Interviewer: A helical valine sits at the heart of this site on a bacterial methylated-DNA--protein-cysteine methyltransferase, a DNA repair protein. The binder is a 71-residue minibinder.

The target sequence is: MNYLIYQSPIGAYLIGADDTNILAIDRIDETETIIQKETPLLRVAKQQLSEYFAGQRTVFDLPIKTAGTAFQQQVWQALKAIPYGETRSYKEIATAIDNPKAVRAVGGANNKNPISIVIPCHRVIGSSGQLVGYGGGLDAKVFLLALESQNKKNDSAK

The starting binder is: SSLSEIVARAFRELAEESDNRELYERLAERVEGFGDEEVLRLMLEMRDSDDPEMREAYDGLAERLVKFFMQ

How do they meet?

Designer: That valine, target V142, touches binder L3 on helix 1 and L40 and M43 on helix 3. Binder helix 4 runs along the same target helix and reaches the target's P9 and I10 loop. Every structure and effect here comes from computational prediction, not measurement.

Interviewer: The start is our working design. Quick sanity check on L40I, L44M and A62V together: gain, loss, or wash?

Designer: A large predicted loss. On binder helix 3, I40 keeps target K141 and V142 but trades L131 for L138, while M44 still meets target I125. On helix 4, V62 keeps target A146 and Q150, but nearby binder V66 loses target L147. Branching near the backbone may disturb the fit, though no single edit can be blamed.

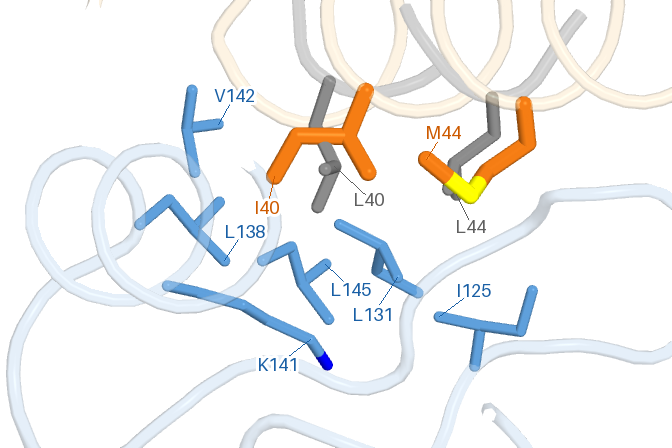
L40I and L44M near target I125, L131, L138 and V142, with old side chains gray, new ones orange and target residues blue. Here and below, any dashes link polar atoms that lie close in one sampled model; only those that persist from model to model count as bonds in the text.

Interviewer: Tell me whether L40F, A62Y and V66Y affect binding.

Designer: They seem to: predicted binding weakens sharply, and the candidate has no reliable placement. Binder A62 and V66 originally lie against target A146, L147 and Q150. Tyrosines may be too bulky there, but their effect can't be separated from that of L40F.

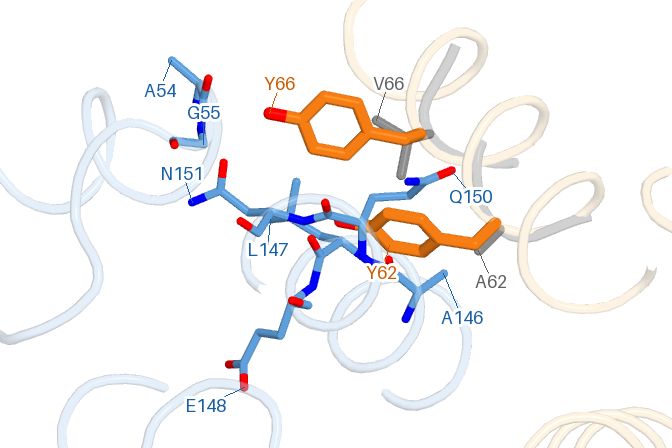
V66Y and A62Y laid onto the earlier pose, near target A146, L147 and Q150.

Interviewer: True or false: the candidate with D36P, L40H and A62E binds less tightly than the working design.

Designer: True, it is predicted to bind less tightly, and it sits differently. Binder position 36, on helix 3, moves from target L138 to I10. Binder H40 touches target R27 and hydrogen-bonds to D139, while binder E62 lands on target L131 and L138. The added polarity may disfavor the original, largely nonpolar fit.

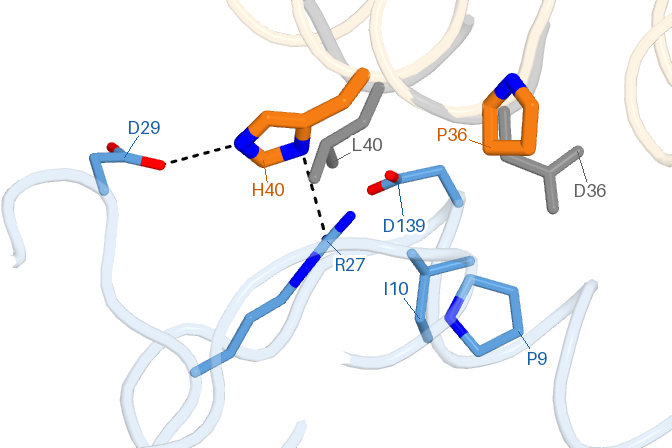
L40H and D36P near target I10, R27 and D139, with the old binder laid onto the new pose.

Interviewer: Does L3F bring about stronger binding?

Designer: No, modelled binding weakens greatly. Binder F3 touches target D139 and V142 just as leucine does, so those contacts don't explain it. Binder D36 also comes close to the like-charged target D139, though that need not be the cause.

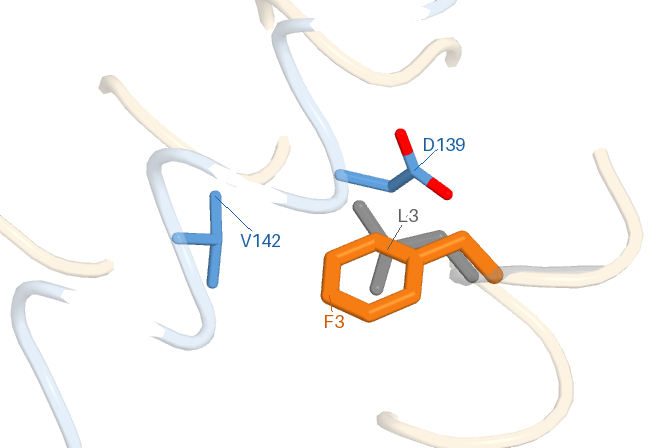
L3F beside target D139 and V142.

Interviewer: If we make L44F, D59E and A62E, do we lose affinity?

Designer: Yes, predicted affinity falls steeply, with no dependable pose. In the working design, binder L44 meets target I125, and binder D59 forms a salt bridge with target K153. The edit at 59 preserves charge, so I suspect the ring at 44 or the glutamate facing target A146.

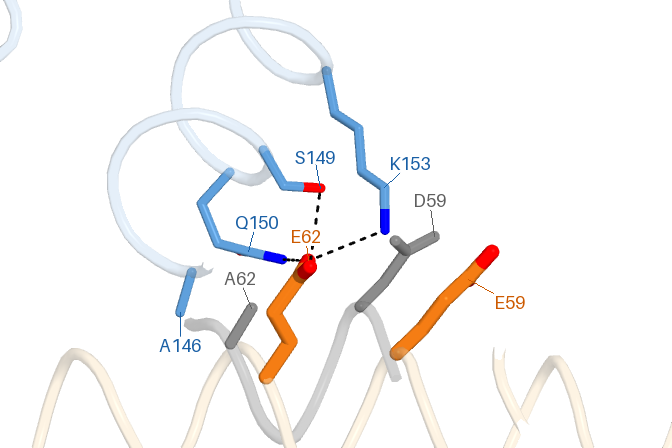
A62E and D59E near target A146, Q150 and K153.

Interviewer: Quick check on A62L, E63L and L65K: gain, loss, or wash?

Designer: A heavy computed loss, leaving the binding geometry uncertain. All lie on helix 4, where binder A62 and E63 originally touch target Q150, and binder L65 grazes target V142, F143 and A146. Extra bulk at 62 or a charge beside that nonpolar patch could be responsible.

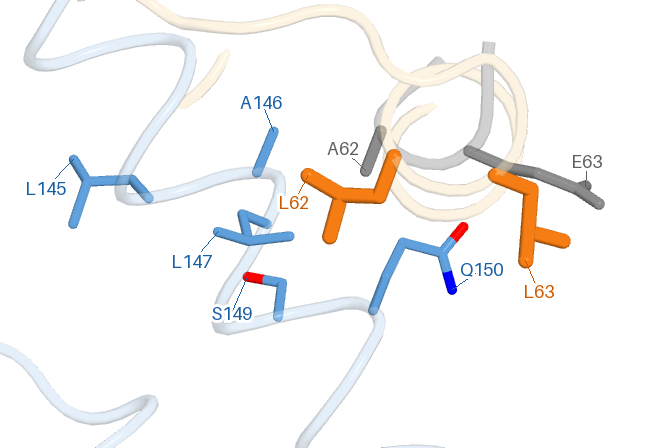
A62L and E63L laid onto the earlier pose, near target A146 and Q150.

Interviewer: Tell me whether L40Q alone affects binding.

Designer: It seems to: binding is predicted to be much weaker. Binder Q40 keeps target K141 but lets go of L131 and V142, and binder Y58 loses its hydrogen bond to target S149. A polar amide is probably a poor substitute for leucine against these greasy side chains.

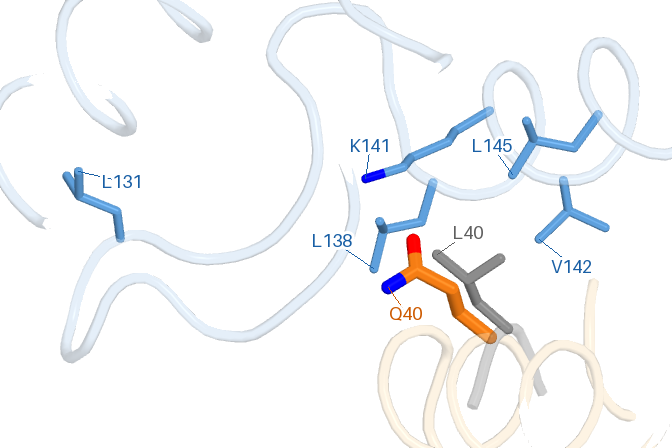
L40Q among target L131, K141 and V142.

Interviewer: True or false: L44V, F69H and M70L make the binder hold less tightly.

Designer: True, far less tightly in the prediction. Binder V44 still reaches target I125. At the end of helix 4, however, H69 keeps target F143 but exchanges I10 for P9, and binder L70 lacks methionine's steady contact with P9. Poorer nonpolar coverage of that loop may contribute.

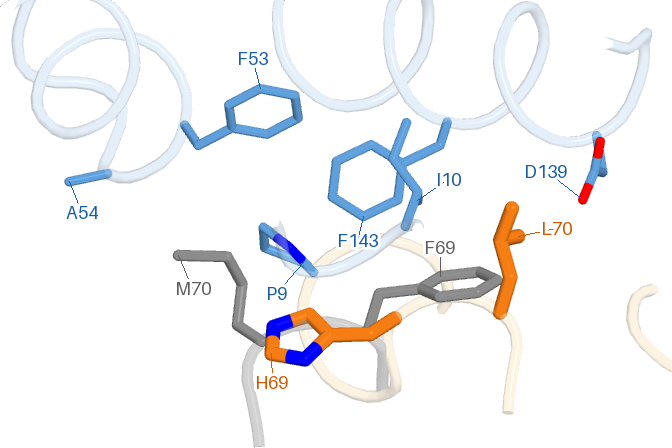
F69H and M70L near target P9, I10 and F143.

Interviewer: Does D59E by itself bring about stronger binding?

Designer: No, predicted binding roughly matches the working design, which keeps D59. Glutamate preserves the salt bridge to target K153 and adds some packing against it, suggesting that either acid's length will serve.

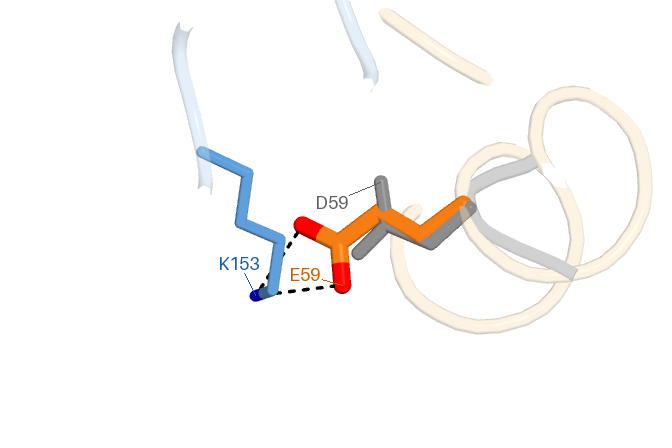
D59E beside target K153.

Interviewer: If we make F69I, do we lose affinity?

Designer: No, computed affinity is about the same, so F69 stays. Binder I69 retains target I10 and F143 and also touches P9. This patch apparently accepts a nonpolar side chain without an aromatic ring.

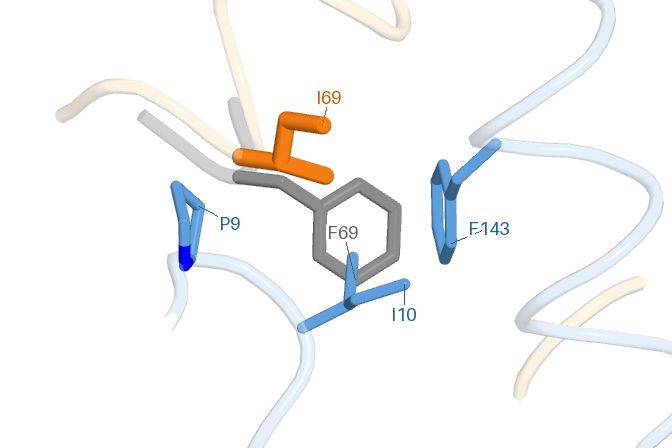
F69I against target P9, I10 and F143.

Interviewer: Quick sanity check on L40Y: gain, loss, or wash?

Designer: A predicted gain, and L40Y enters the working design. Binder Y40 keeps target L131, K141 and V142 and adds L138. Its broad ring plausibly covers the nonpolar patch, including the lysine's carbon chain, better than leucine does. Elsewhere, binder F69 gains target P9. Binder Y58 loses its hydrogen bond to target S149, so that bond looks dispensable.

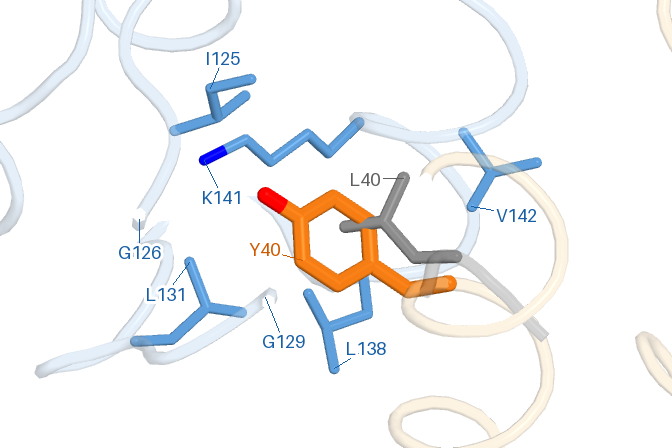
L40Y among target L131, L138, K141 and V142.

Interviewer: Tell me whether adding E38I, R47M and M54E affects binding.

Designer: It seems to: modelled binding drops a long way. Binder positions 38 and 54 have no steady target contact before or after. On helix 3, R47 hydrogen-bonds to target T87, whereas methionine only brushes T87 and I125. Losing that bond may matter, but binder L3, D36 and Y40 also shed packing contacts, and the other edits could act indirectly.

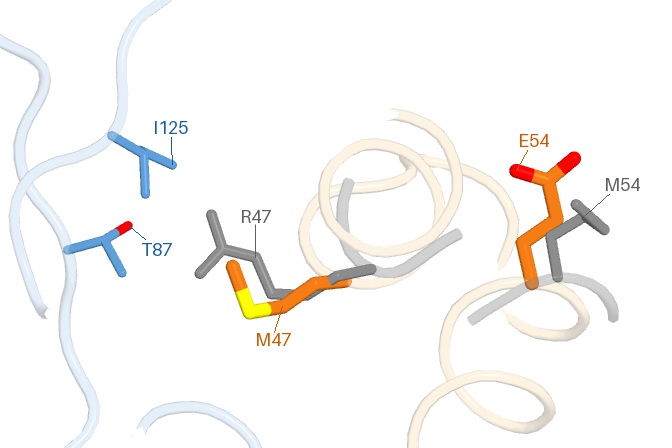
R47M and M54E, shown with target T87 and I125.

Interviewer: True or false: the L3M candidate binds less tightly than the working design.

Designer: True, and by a wide predicted margin. The binder changes pose, with position 3 leaving target D139 and V142 for F143, A146 and L147. Since phenylalanine also fares badly, leucine's shape seems to matter beyond its greasiness.

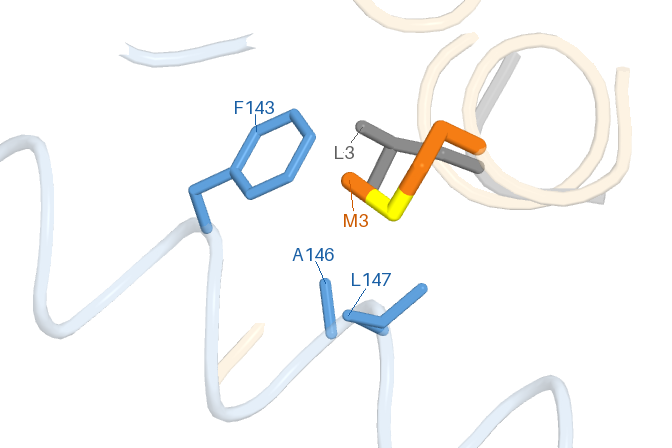
L3M near target F143, A146 and L147, with the old binder laid onto the new pose.

Interviewer: Do Y40I, L44E and E63F bring about stronger binding?

Designer: No, expected binding is far weaker, and no convincing arrangement emerges. The candidate removes the ring at 40, puts an acid where leucine meets target I125, and places a ring where glutamate meets target Q150. Any of these could hurt.

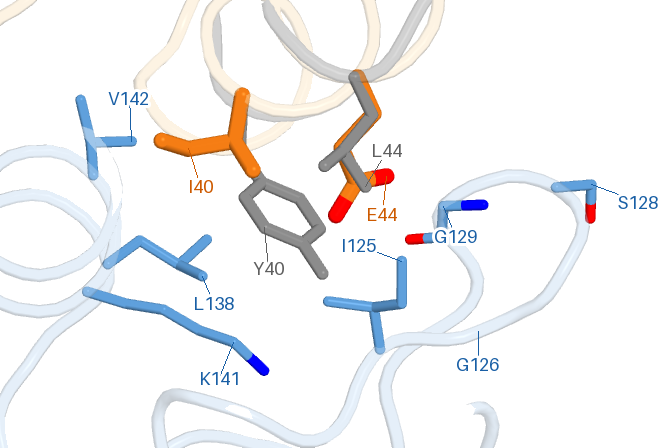
Y40I and L44E laid onto the earlier pose, near target I125, L138 and V142.

Interviewer: If we make L44H, D59Q and V66S, do we lose affinity?

Designer: Yes, computed affinity falls sharply, and the binder can't be placed with confidence. Glutamine lacks the charge for a salt bridge with target K153, while histidine and serine replace nonpolar partners of target I125, A146 and L147. Several footholds probably weaken together.

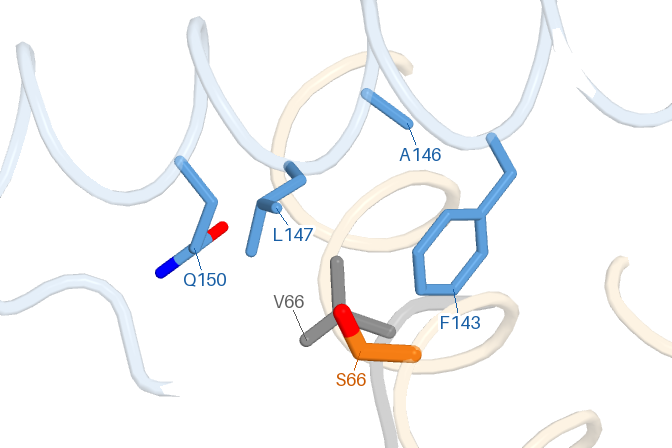
V66S near target A146 and L147.

Interviewer: Y40D, R41H and L65A: gain, loss, or wash?

Designer: A large predicted loss, without a trustworthy pose. In the working design, binder R41 touches target G129, and binder L65 skims the target helix. Replacing Y40 with a short acid beside target L138 and V142 is my main suspect, although it isn't isolated here.

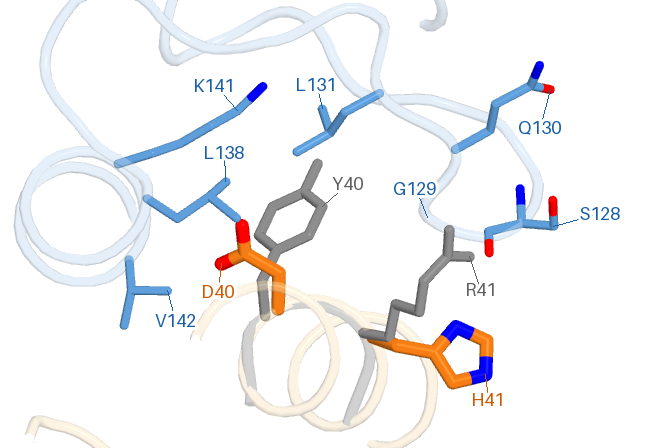
Y40D and R41H laid onto the earlier pose, near target G129, L138, K141 and V142.

Interviewer: Tell me whether L3R, A62M and F69L affect binding.

Designer: They seem to: predicted binding is much weaker, and the pose is unresolved. Arginine brings a long, charged side chain where binder L3 meets target V142, and methionine may crowd target A146 and Q150. Since position 69 tolerates isoleucine, F69L seems a less likely culprit.

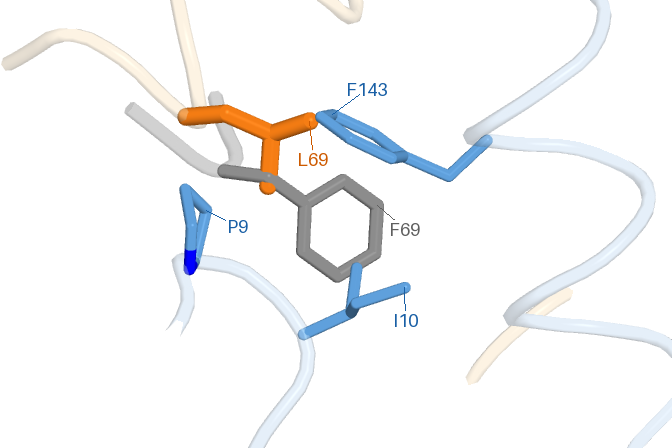
F69L laid onto the earlier pose, near target P9, I10 and F143.

Interviewer: True or false: the candidate with E53K, E63A and F69Y binds less tightly than the working design.

Designer: False; it is predicted to bind more tightly, and all three helix 4 edits are kept. Binder position 53 has no steady target contact either way, A63 still meets target Q150, and binder Y69 keeps target P9, I10 and F143. Elsewhere, binder E37 gains target V132, and binder Y40 loses target L131. These contacts don't clearly explain the gain, and no edit can take sole credit.

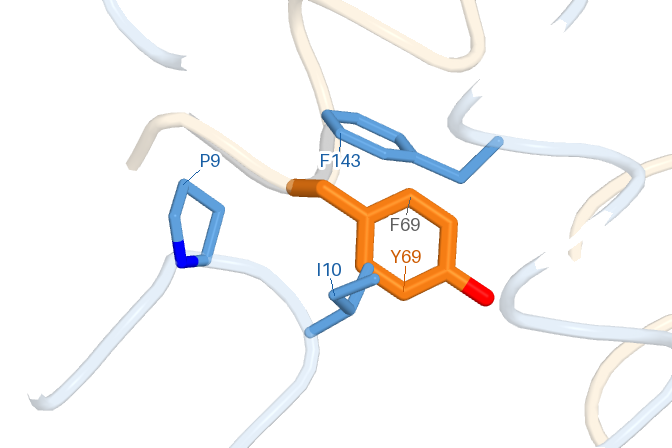
F69Y against target P9, I10 and F143.

Interviewer: Which design comes out best overall?

Designer: The one carrying L40Y, E53K, E63A and F69Y. It is predicted to bind far better than the start, with a confidently modelled interface.

Its sequence is: SSLSEIVARAFRELAEESDNRELYERLAERVEGFGDEEVYRLMLEMRDSDDPKMREAYDGLAARLVKFYMQ

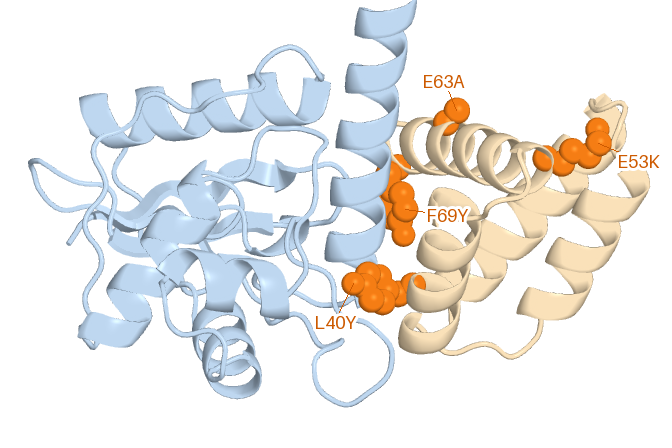
The whole final complex, with the target pale blue, the binder pale orange and the side chains that differ from the start as orange spheres.

Interviewer: So what does this target want from a binder?

Designer: The predictions favor closely fitted, largely nonpolar packing around target V142. That means leucine at binder position 3, rather than phenylalanine or methionine, and tyrosine at 40, spanning target V132, L138, K141 and V142. Against target P9, I10 and F143, binder position 69 accepts phenylalanine or isoleucine, and carries tyrosine in the best design. Either acid at binder position 59 pairs with target K153.

More tentatively, because those edits come in groups, they favor keeping binder L44 against target I125, binder R47 bonded to target T87, and compact binder A62 and V66 against target A146. They argue against glutamine or an acid at 40, polar replacements at 44 or 66, and extra bulk at 62 or 66.